# Designing a minibinder against a thioesterase domain-containing protein

The target is a thioesterase domain-containing protein from Alphaproteobacteria.

Target sequence: MTFDKRAYWQNLLTNTTPPEATAFLGFELIAFDPDAGWVDAAFTLPVQATNPGGDAQGGFVSAMLDEVMSLAGSIVQDGPAMSPTLQMTTSYIRPVPVGQRLIGRGECVRRGRAGIFTQGFLRREDGTLLAQATASCIPRAMPAGT

Starting minibinder sequence: SNEEDVEEMREILRVYFRTLKRIIEEYMNDPDNPGDPDRADVIEALVESFVQQVENVEDFFPGVTPEQVIEILRSL

Modelled complex:
Amino acid sequence: MTFDKRAYWQNLLTNTTPPEATAFLGFELIAFDPDAGWVDAAFTLPVQATNPGGDAQGGFVSAMLDEVMSLAGSIVQDGPAMSPTLQMTTSYIRPVPVGQRLIGRGECVRRGRAGIFTQGFLRREDGTLLAQATASCIPRAMPAGT
Amino acid sequence: SNEEDVEEMREILRVYFRTLKRIIEEYMNDPDNPGDPDRADVIEALVESFVQQVENVEDFFPGVTPEQVIEILRSL
């Protein structure tokens, strides 16, 4: 039986309980393409993610970007897969609001022999770029029974 | 081979550099930004982030020499 990437990821991301960290970020899958290697998702941070100035704390900005980048690195692999992050660099371009629906985009830049390289973008719904990141990750098979 | 590694690194860095140029252009052309006093600092930080990305990518290609990295960067 041939592994159906699209069916597998559609089912996993929409019909299983997400990790608690993913749920905390208000993650909602919008679309993905495992052949082109990208993921679009929405996020809505809860007020618990605010910094003293009233905007999203930078670690939670990075977490939203890591979510979509890791998914982009996972969906390009040939089987049930994960993409544990080795390195991530985040650029915080504009303040990121909590409580608003934000659009995250993750893209696989290269699936190489030694690692997977990704990039991510976080935007307001009007398209304004709020943050950008790059990451390197190791391809991993998804553990059996998950 | 070394030549395959050089071309793989070039492809990765070409995408990252194209993205850097695009996001700088987006930032510079945003109508809400023309008077931002921190504009040069934001652009400098984006460029410094790209330099860090080059170093991170190099870690995956230990056989690519510094001279080869410089040649890749010139080709972008």
């Amino acid at each position: 039986m041939t592994f159906d990437k699209r069916a597998y990821w559609q089912n996993l991301l929409t019909n299983t309980t997400p990790p608690e960290a993913t749920a905390f970020l208000g993650f909602e899958l919008i679309a993905f393409d495992p052949d082109a290697g990208w993921v679009d998702a929405a996020f809505t941070l809860p007020v618990q993610a605010t910094n003293p100035g009233g905007d999203a704390q930078g670690g939670f900005v990075s977490a939203m970007l890591d979510e979509v980048m890791s998914l982009a690195g996972s969906i390009v692999q040939d089987g049930p897969a994960m993409s544990p992050t080795l390195q991530m660099t985040t650029s915080y371009i504009r303040p990121v609001p909590v409580g608003q629906r934000l659009i995250g985009r993750g893209e696989c830049v290269r699936r190489g022999r030694a690692g997977i390289f990704t990039q991510g973008f976080l935007r307001r719904e009007d398209g304004t770029l709020l943050a950008q990141a790059t990451a390197s990750c190791i391809p991993r098979a998804m553990p059996a029974g998950t | 081979s070394n030549e395959e590694d050089v071309e793989e690194m070039r492809e990765i860095l070409r995408v990252y550099f194209r993205t850097l140029k695009r996001i700088i252009e987006e930032y510079m052309n945003d109508p809400d930004n023309p008077g931002d006093p921190d504009r040069a600092d934001v652009i400098e930080a984006l460029v410094e982030s790209f330099v860090q990305q080059v170093e991170n990518v190099e870690d995956f290609f230990p056989g690519v020499t510094p001279e080869q990295v410089i040649e890749i960067l010139r080709s972008l």

All structures and outcomes here come from computation, not measurement.

## Helix 1 and the loop that follows it

For the Y27F+D30Q+L46F+N56Q mutant, the predicted strength of binding shrank greatly. Binder Y27 had packed against target I93, whereas F27 only grazed target R94. The salt bridge from binder D30 to R94 became a hydrogen bond, and binder N33 lost its own bond to that arginine. F46 and Q56 kept their predecessors' partners, so the damage may have centred on positions 27 and 30. The starting design remained the running best.

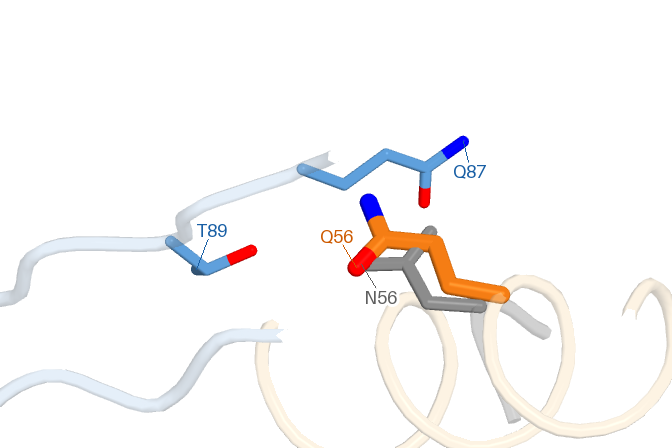
N56Q beside target Q87 and T89, with the old side chain gray, the new one orange and target residues blue. Throughout, dashed lines are the polar contacts of just the one model drawn; only those that persist from model to model count as bonds in the text.

Here Y16Q+E26F+N56S+V57I lowered predicted binding sharply. No reliable bound structure emerged, leaving only the old contacts to reason from. Binder Y16 had lain against target V109 and T134 while hydrogen-bonding to the T118 backbone, and binder E26 had paired with target R123. Removing either the ring or the charge could have been costly.

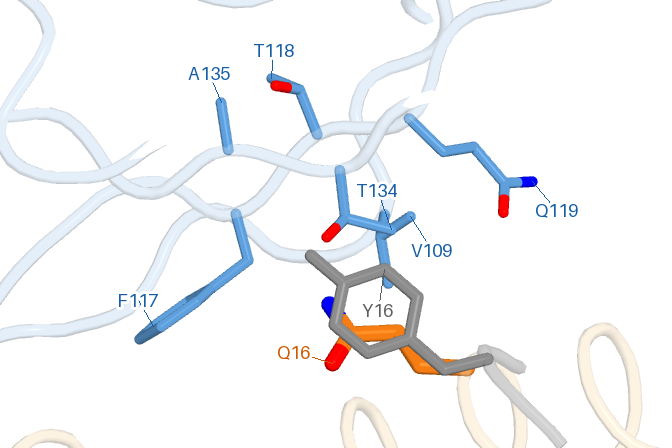
Y16Q laid onto the earlier pose, near target V109, F117, T118, Q119 and T134.

E8D+D30H+L46R greatly weakened modelled binding, and the binder could not be placed with confidence. The mutations shortened the acid that had paired with target R113, removed the acid beside target R94, and put a charge where leucine had touched the hydrophobic target I93. Each was a plausible liability.

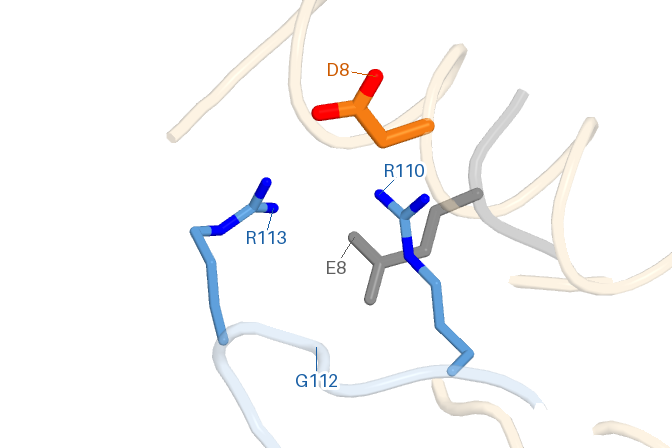
E8D laid onto the earlier pose, with target R110, G112 and R113.

The I23T mutant's predicted affinity, compared with that of the running best, was about the same. Isoleucine had packed against target L129 and Q132, and the smaller threonine kept only L129. The Q132 contact therefore seemed to contribute little. With nothing gained, I23 stayed.

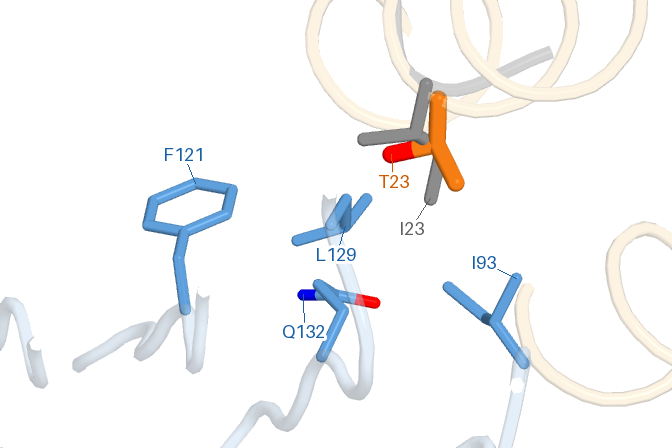
I23T among target I93, F121, L129 and Q132.

With V15I+Y16H+F60W, predicted binding suffered badly, and no dependable pose was found. Binder V15 had touched target V109, and binder F60 had covered target L86, A114, G115, F117 and S136. Larger side chains might have crowded these sites, while histidine could hardly match the reach of Y16.

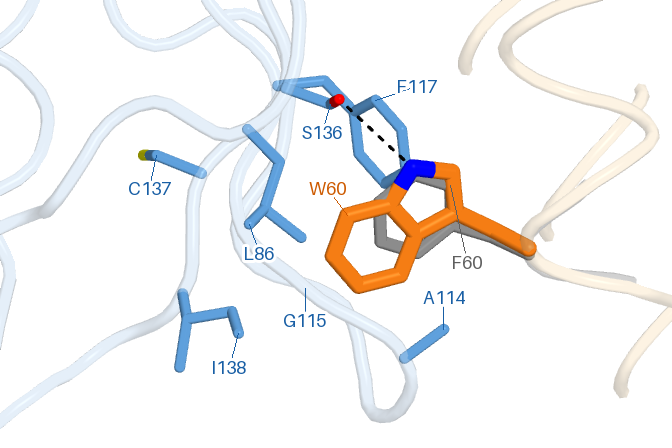
F60W near target L86, A114, G115, F117 and S136.

With E8R+T19E+D30Y, the binder was expected to bind far less tightly. Its placement was uncertain, but the old contacts suggested trouble with charge. Binder positions 8 and 30 had offered acids to target R113 and R94, and now offered an arginine and a neutral ring. Binder T19, which had hydrogen-bonded to target Q119 and packed on F121, became longer and charged.

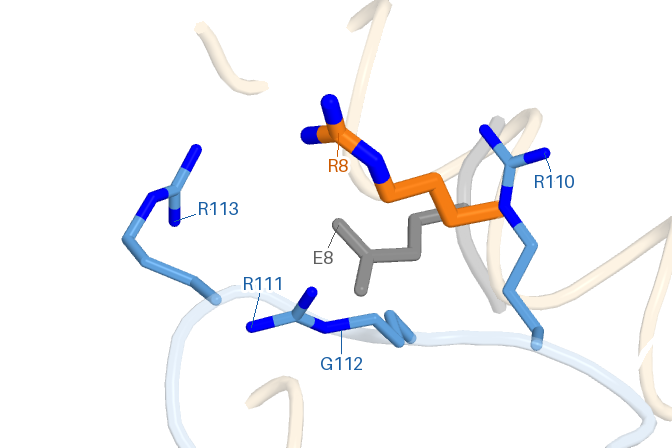
E8R beside target R110, R111, G112 and R113.

For the E26F mutant, computed binding strength fell steeply. Phenylalanine could not replace the salt bridge to target R123 and merely brushed target R94, while binder N33 lost its hydrogen bond to R94. This single mutation suggested that the acid at position 26 mattered a great deal.

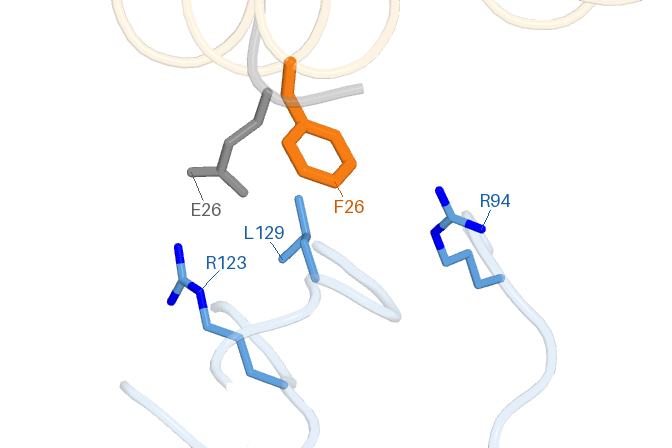
E26F with target R94, R123 and L129.

Here E4D+Y16D+D59P lowered predicted binding by a wide margin. Binder E4 and D59 had made only glancing contacts, so Y16D was the natural suspect: the short aspartate lost the packing on target V109 and T134 and the bond to the T118 backbone. Proline might also have disturbed the end of helix 2. Binder I23 gained a contact with target F121, evidently too little to compensate.

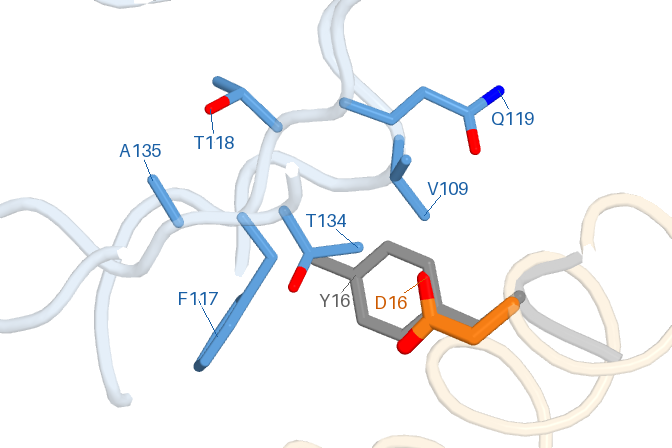
Y16D near target V109, F117, T118, Q119 and T134.

## The patch around target F117 and the neighbouring strands

I12V improved predicted binding and became the running best. Valine packed against target R110 and F117, just as isoleucine had. The gains appeared elsewhere, as binder Q52 met target T89, binder D59 hydrogen-bonded to target Q87, and binder F61 reached F117. Removing one methyl group may have let helix 2 settle closer to the target.

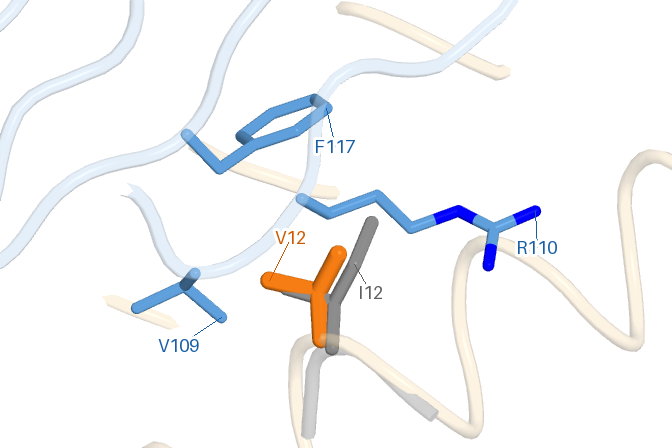
I12V beside target V109, R110 and F117.

The E8D+L46I+F60Y mutant's modelled affinity was lower than that of the running best. Binder E8 had by now engaged target R110, G112 and R113, but the shorter D8 kept only a salt bridge to R110. Y60 gained a hydrogen bond to target S136 and touched Q87, yet left A114 and G115. I46 still met target I93, so the loss probably arose at position 8, position 60 or both.

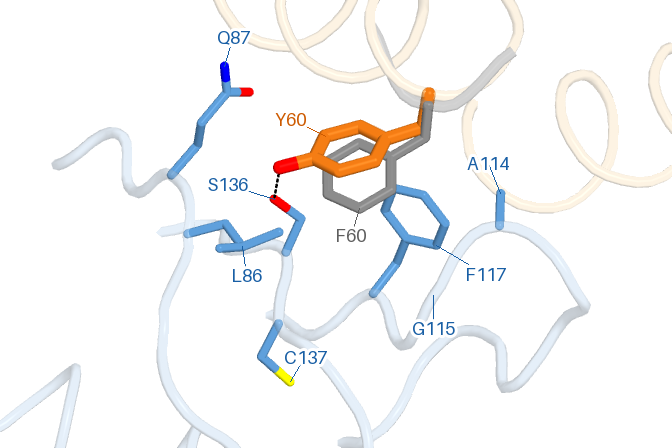
F60Y with target L86, Q87, A114, G115, F117 and S136.

With M28L+D30S+S49N+N56D, predicted binding improved, and all four mutations were carried into a new running best. Binder N49 kept serine's hydrogen bond to target S91, added one to the T90 backbone and packed on T89. D56 stayed against target Q87 but lost a bond to T89, and position 28 made no lasting target contact.

The binder's loop also rearranged around target R94. D30 had scarcely touched it in the previous running best, whereas S30 and the P31 backbone now hydrogen-bonded to it and D36 formed a salt bridge. These gains apparently outweighed the approach of the positive binder R39 and lost contacts from binder N33 and Q52, though no single mutation could be credited.

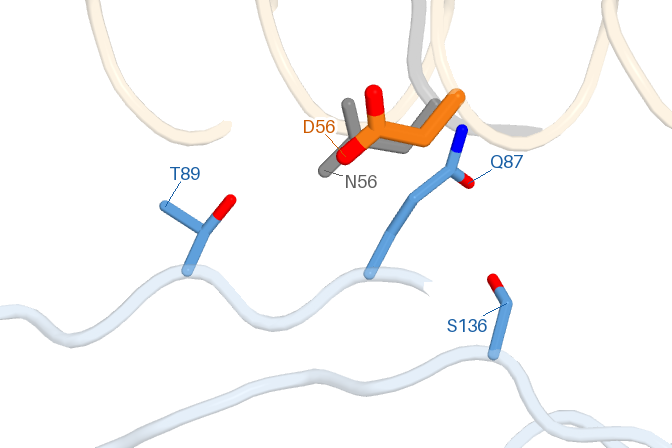
N56D beside target Q87, T89 and S136.

## Target R123 and the central contacts

With E26L, the binder was expected to bind much less tightly. Leucine made no stable target contact, and the salt bridge to target R123 disappeared. Binder R22 no longer sat close to R123, but relief from that like-charge pairing did not rescue the mutant.

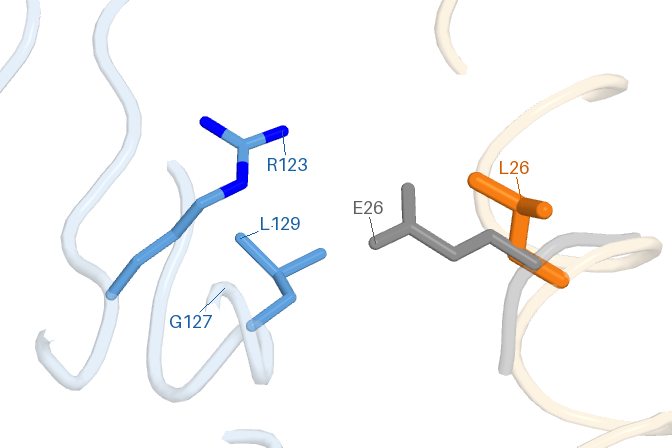
E26L near target R123, G127 and L129.

For the Y16L+R22I+F60W mutant, predicted binding strength dropped heavily. Binder L16 held onto target V109 but lost T134 and the bond to the T118 backbone. I22 removed a positive charge near target R123. W60 kept phenylalanine's partners and added a hydrogen bond to target S136, although binder F61 lost target A114. The contacts pointed mainly to the missing tyrosine, without proving it responsible.

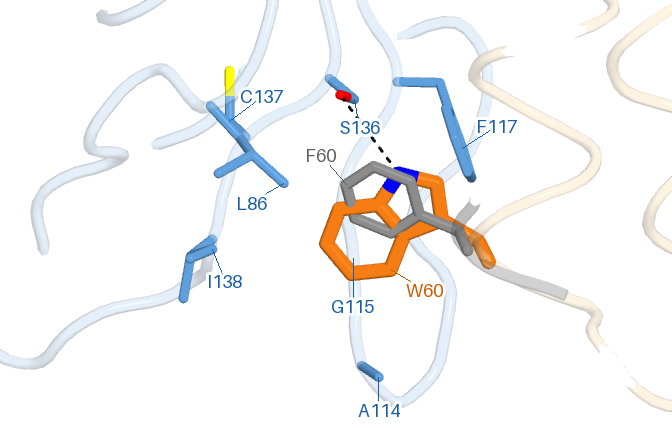
F60W among target L86, A114, G115, F117 and S136.

Here Y16M+D36Q+V57I lowered computed binding drastically, leaving no trustworthy model of the complex. Methionine lacked tyrosine's ring and hydroxyl, glutamine could not sustain the salt bridge to target R94, and isoleucine added bulk where binder V57 had met target F117. Their separate effects were unknown.

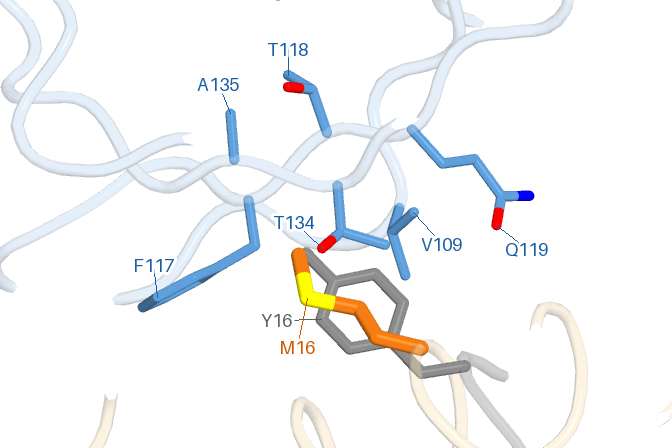
Y16M laid onto the earlier pose, near target V109, F117, T118, Q119 and T134.

## The binder's loop and helix 2

N33D+A45S+N49D improved predicted binding, and this mutant became the running best. Binder N33 had only skimmed target R124, but D33 formed a salt bridge with it, a likely source of the gain. D49 kept target T89 and S91 while giving up the bond to the T90 backbone, and binder Q52 and Q53 both gained packing on T89. Position 45 had no steady contact before or after.

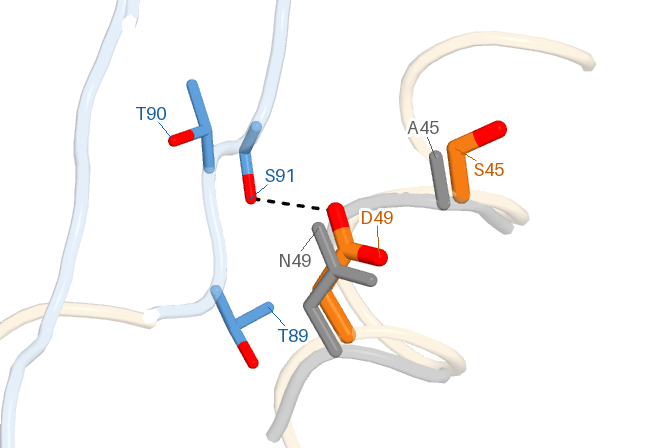
N49D and A45S with target T89, T90 and S91.

The S30D+P34T+D36P+V47K mutant's predicted affinity was far below that of the running best. Binder D30 made a salt bridge to target R94, but P36 gave up both a salt bridge and packing there. Positions 34 and 47 stayed clear of the target. Farther away, binder E4, E8 and E11 lost salt bridges to target R113 and R110, suggesting that an altered loop or fold had shifted the whole binder.

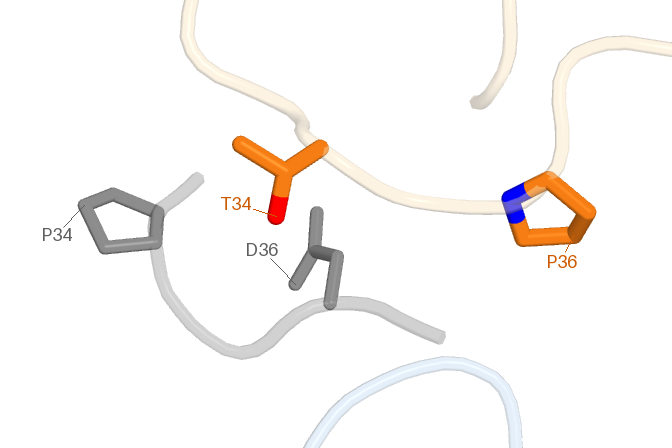
D36P and P34T, with the old binder laid onto the new pose and no target residue close enough to draw.

With E26R, modelled binding suffered severely. The acid facing target R123 became a like charge with no lasting target contact. Binder Y16 gained a bond to the target A135 backbone, but binder P31, D36 and Q52 lost contacts. An aromatic, an aliphatic and a basic residue had now each fared poorly as lone replacements, pointing to the lost salt bridge as the shared cause.

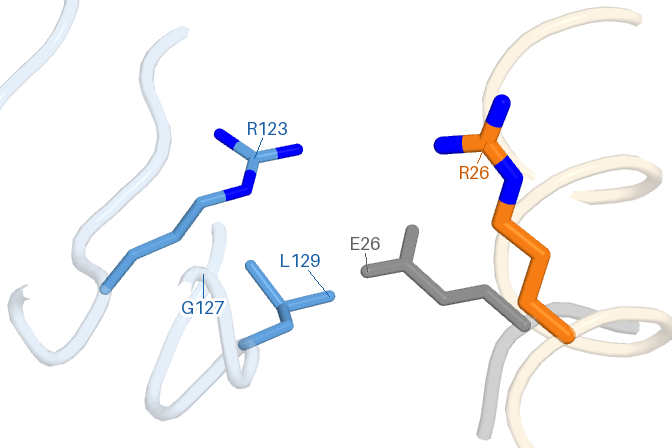
E26R near target R123, G127 and L129.

With S30M+P31F+D36A+F61W, the binder was expected to bind far less tightly, and its position on the target was unresolved. The first three mutations replaced loop residues that had held target R94, removing a hydroxyl, a shape-restricting proline and an acid. The fourth enlarged a ring that had rested on target A114 and F117.

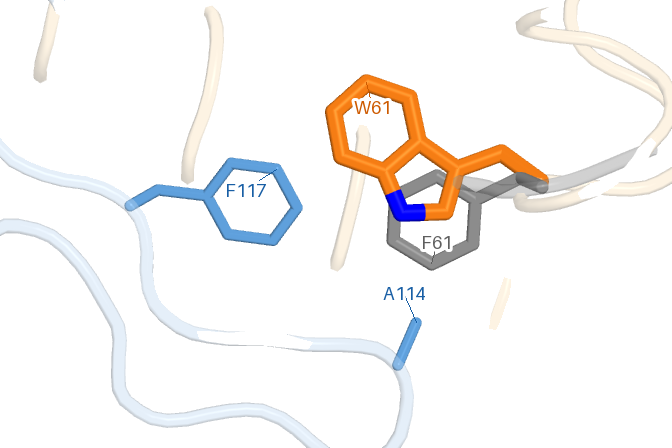
F61W laid onto the earlier pose, beside target A114 and F117.

For the V15A+R39Y+F60L mutant, the predicted strength of binding shrank. Binder A15 hardly reached target V109, and L60 kept only target F117 from phenylalanine's broad footprint. Y39 removed a positive charge near target R94, yet binder P31 and D36 lost contacts there. Reduced hydrophobic packing was a likely cost, and the running best stood.

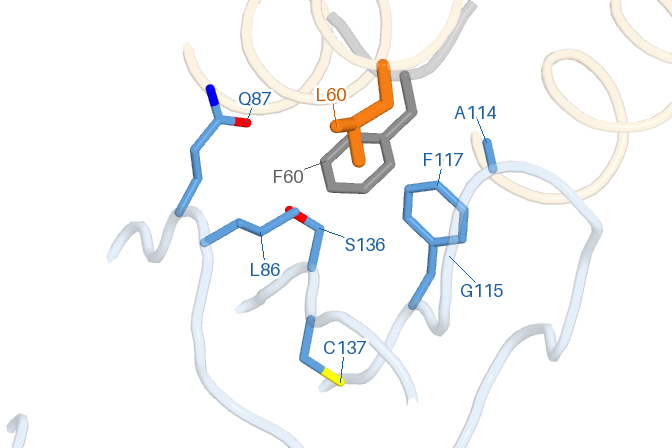
F60L with target L86, Q87, A114, G115, F117 and S136.

## The interface as a whole

The best design overall carried I12V+M28L+D30S+N33D+A45S+S49D+N56D. It had a confidently modelled interface and was predicted to bind far better than the starting design.

Final sequence: SNEEDVEEMREVLRVYFRTLKRIIEEYLNSPDDPGDPDRADVIESLVEDFVQQVEDVEDFFPGVTPEQVIEILRSL

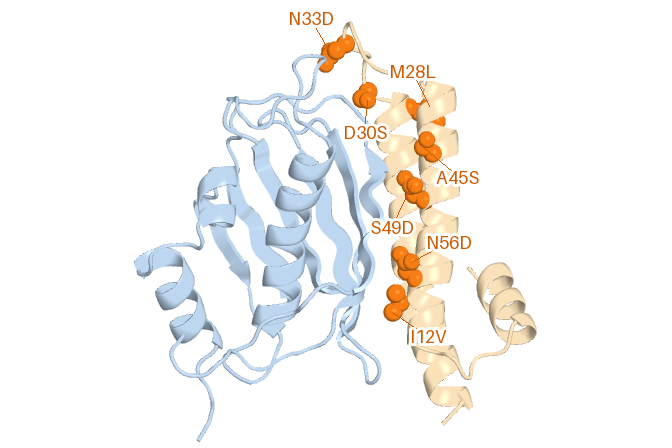
The final complex, with the target pale blue, the binder pale orange and side chains that differ from the start as orange spheres.

The predictions favored binder acids facing the target's arginines: E4, D5, E8 and E11 at R110 and R113, D36 at R94, D33 at R124 and, most clearly, E26 at R123. Small polar residues suited other sites, with binder S30 at target R94, T19 at Q119, and D49 and D56 along Q87, T89 and S91.

They also favored closely fitted packing. Binder V12 did better than isoleucine against target R110 and F117, V15 met V109, and Y27 and L46 covered I93. Binder Y16 combined packing with a backbone hydrogen bond, and F60 spanned the patch around target F117. Every mutant that replaced either ring fared worse, although always alongside other mutations. Position 23 tolerated threonine.

The predictions argued against removing the acid at position 26 and, less directly, against replacing those rings, shortening or reversing the charge of E8, or stripping the loop of its contacts with target R94.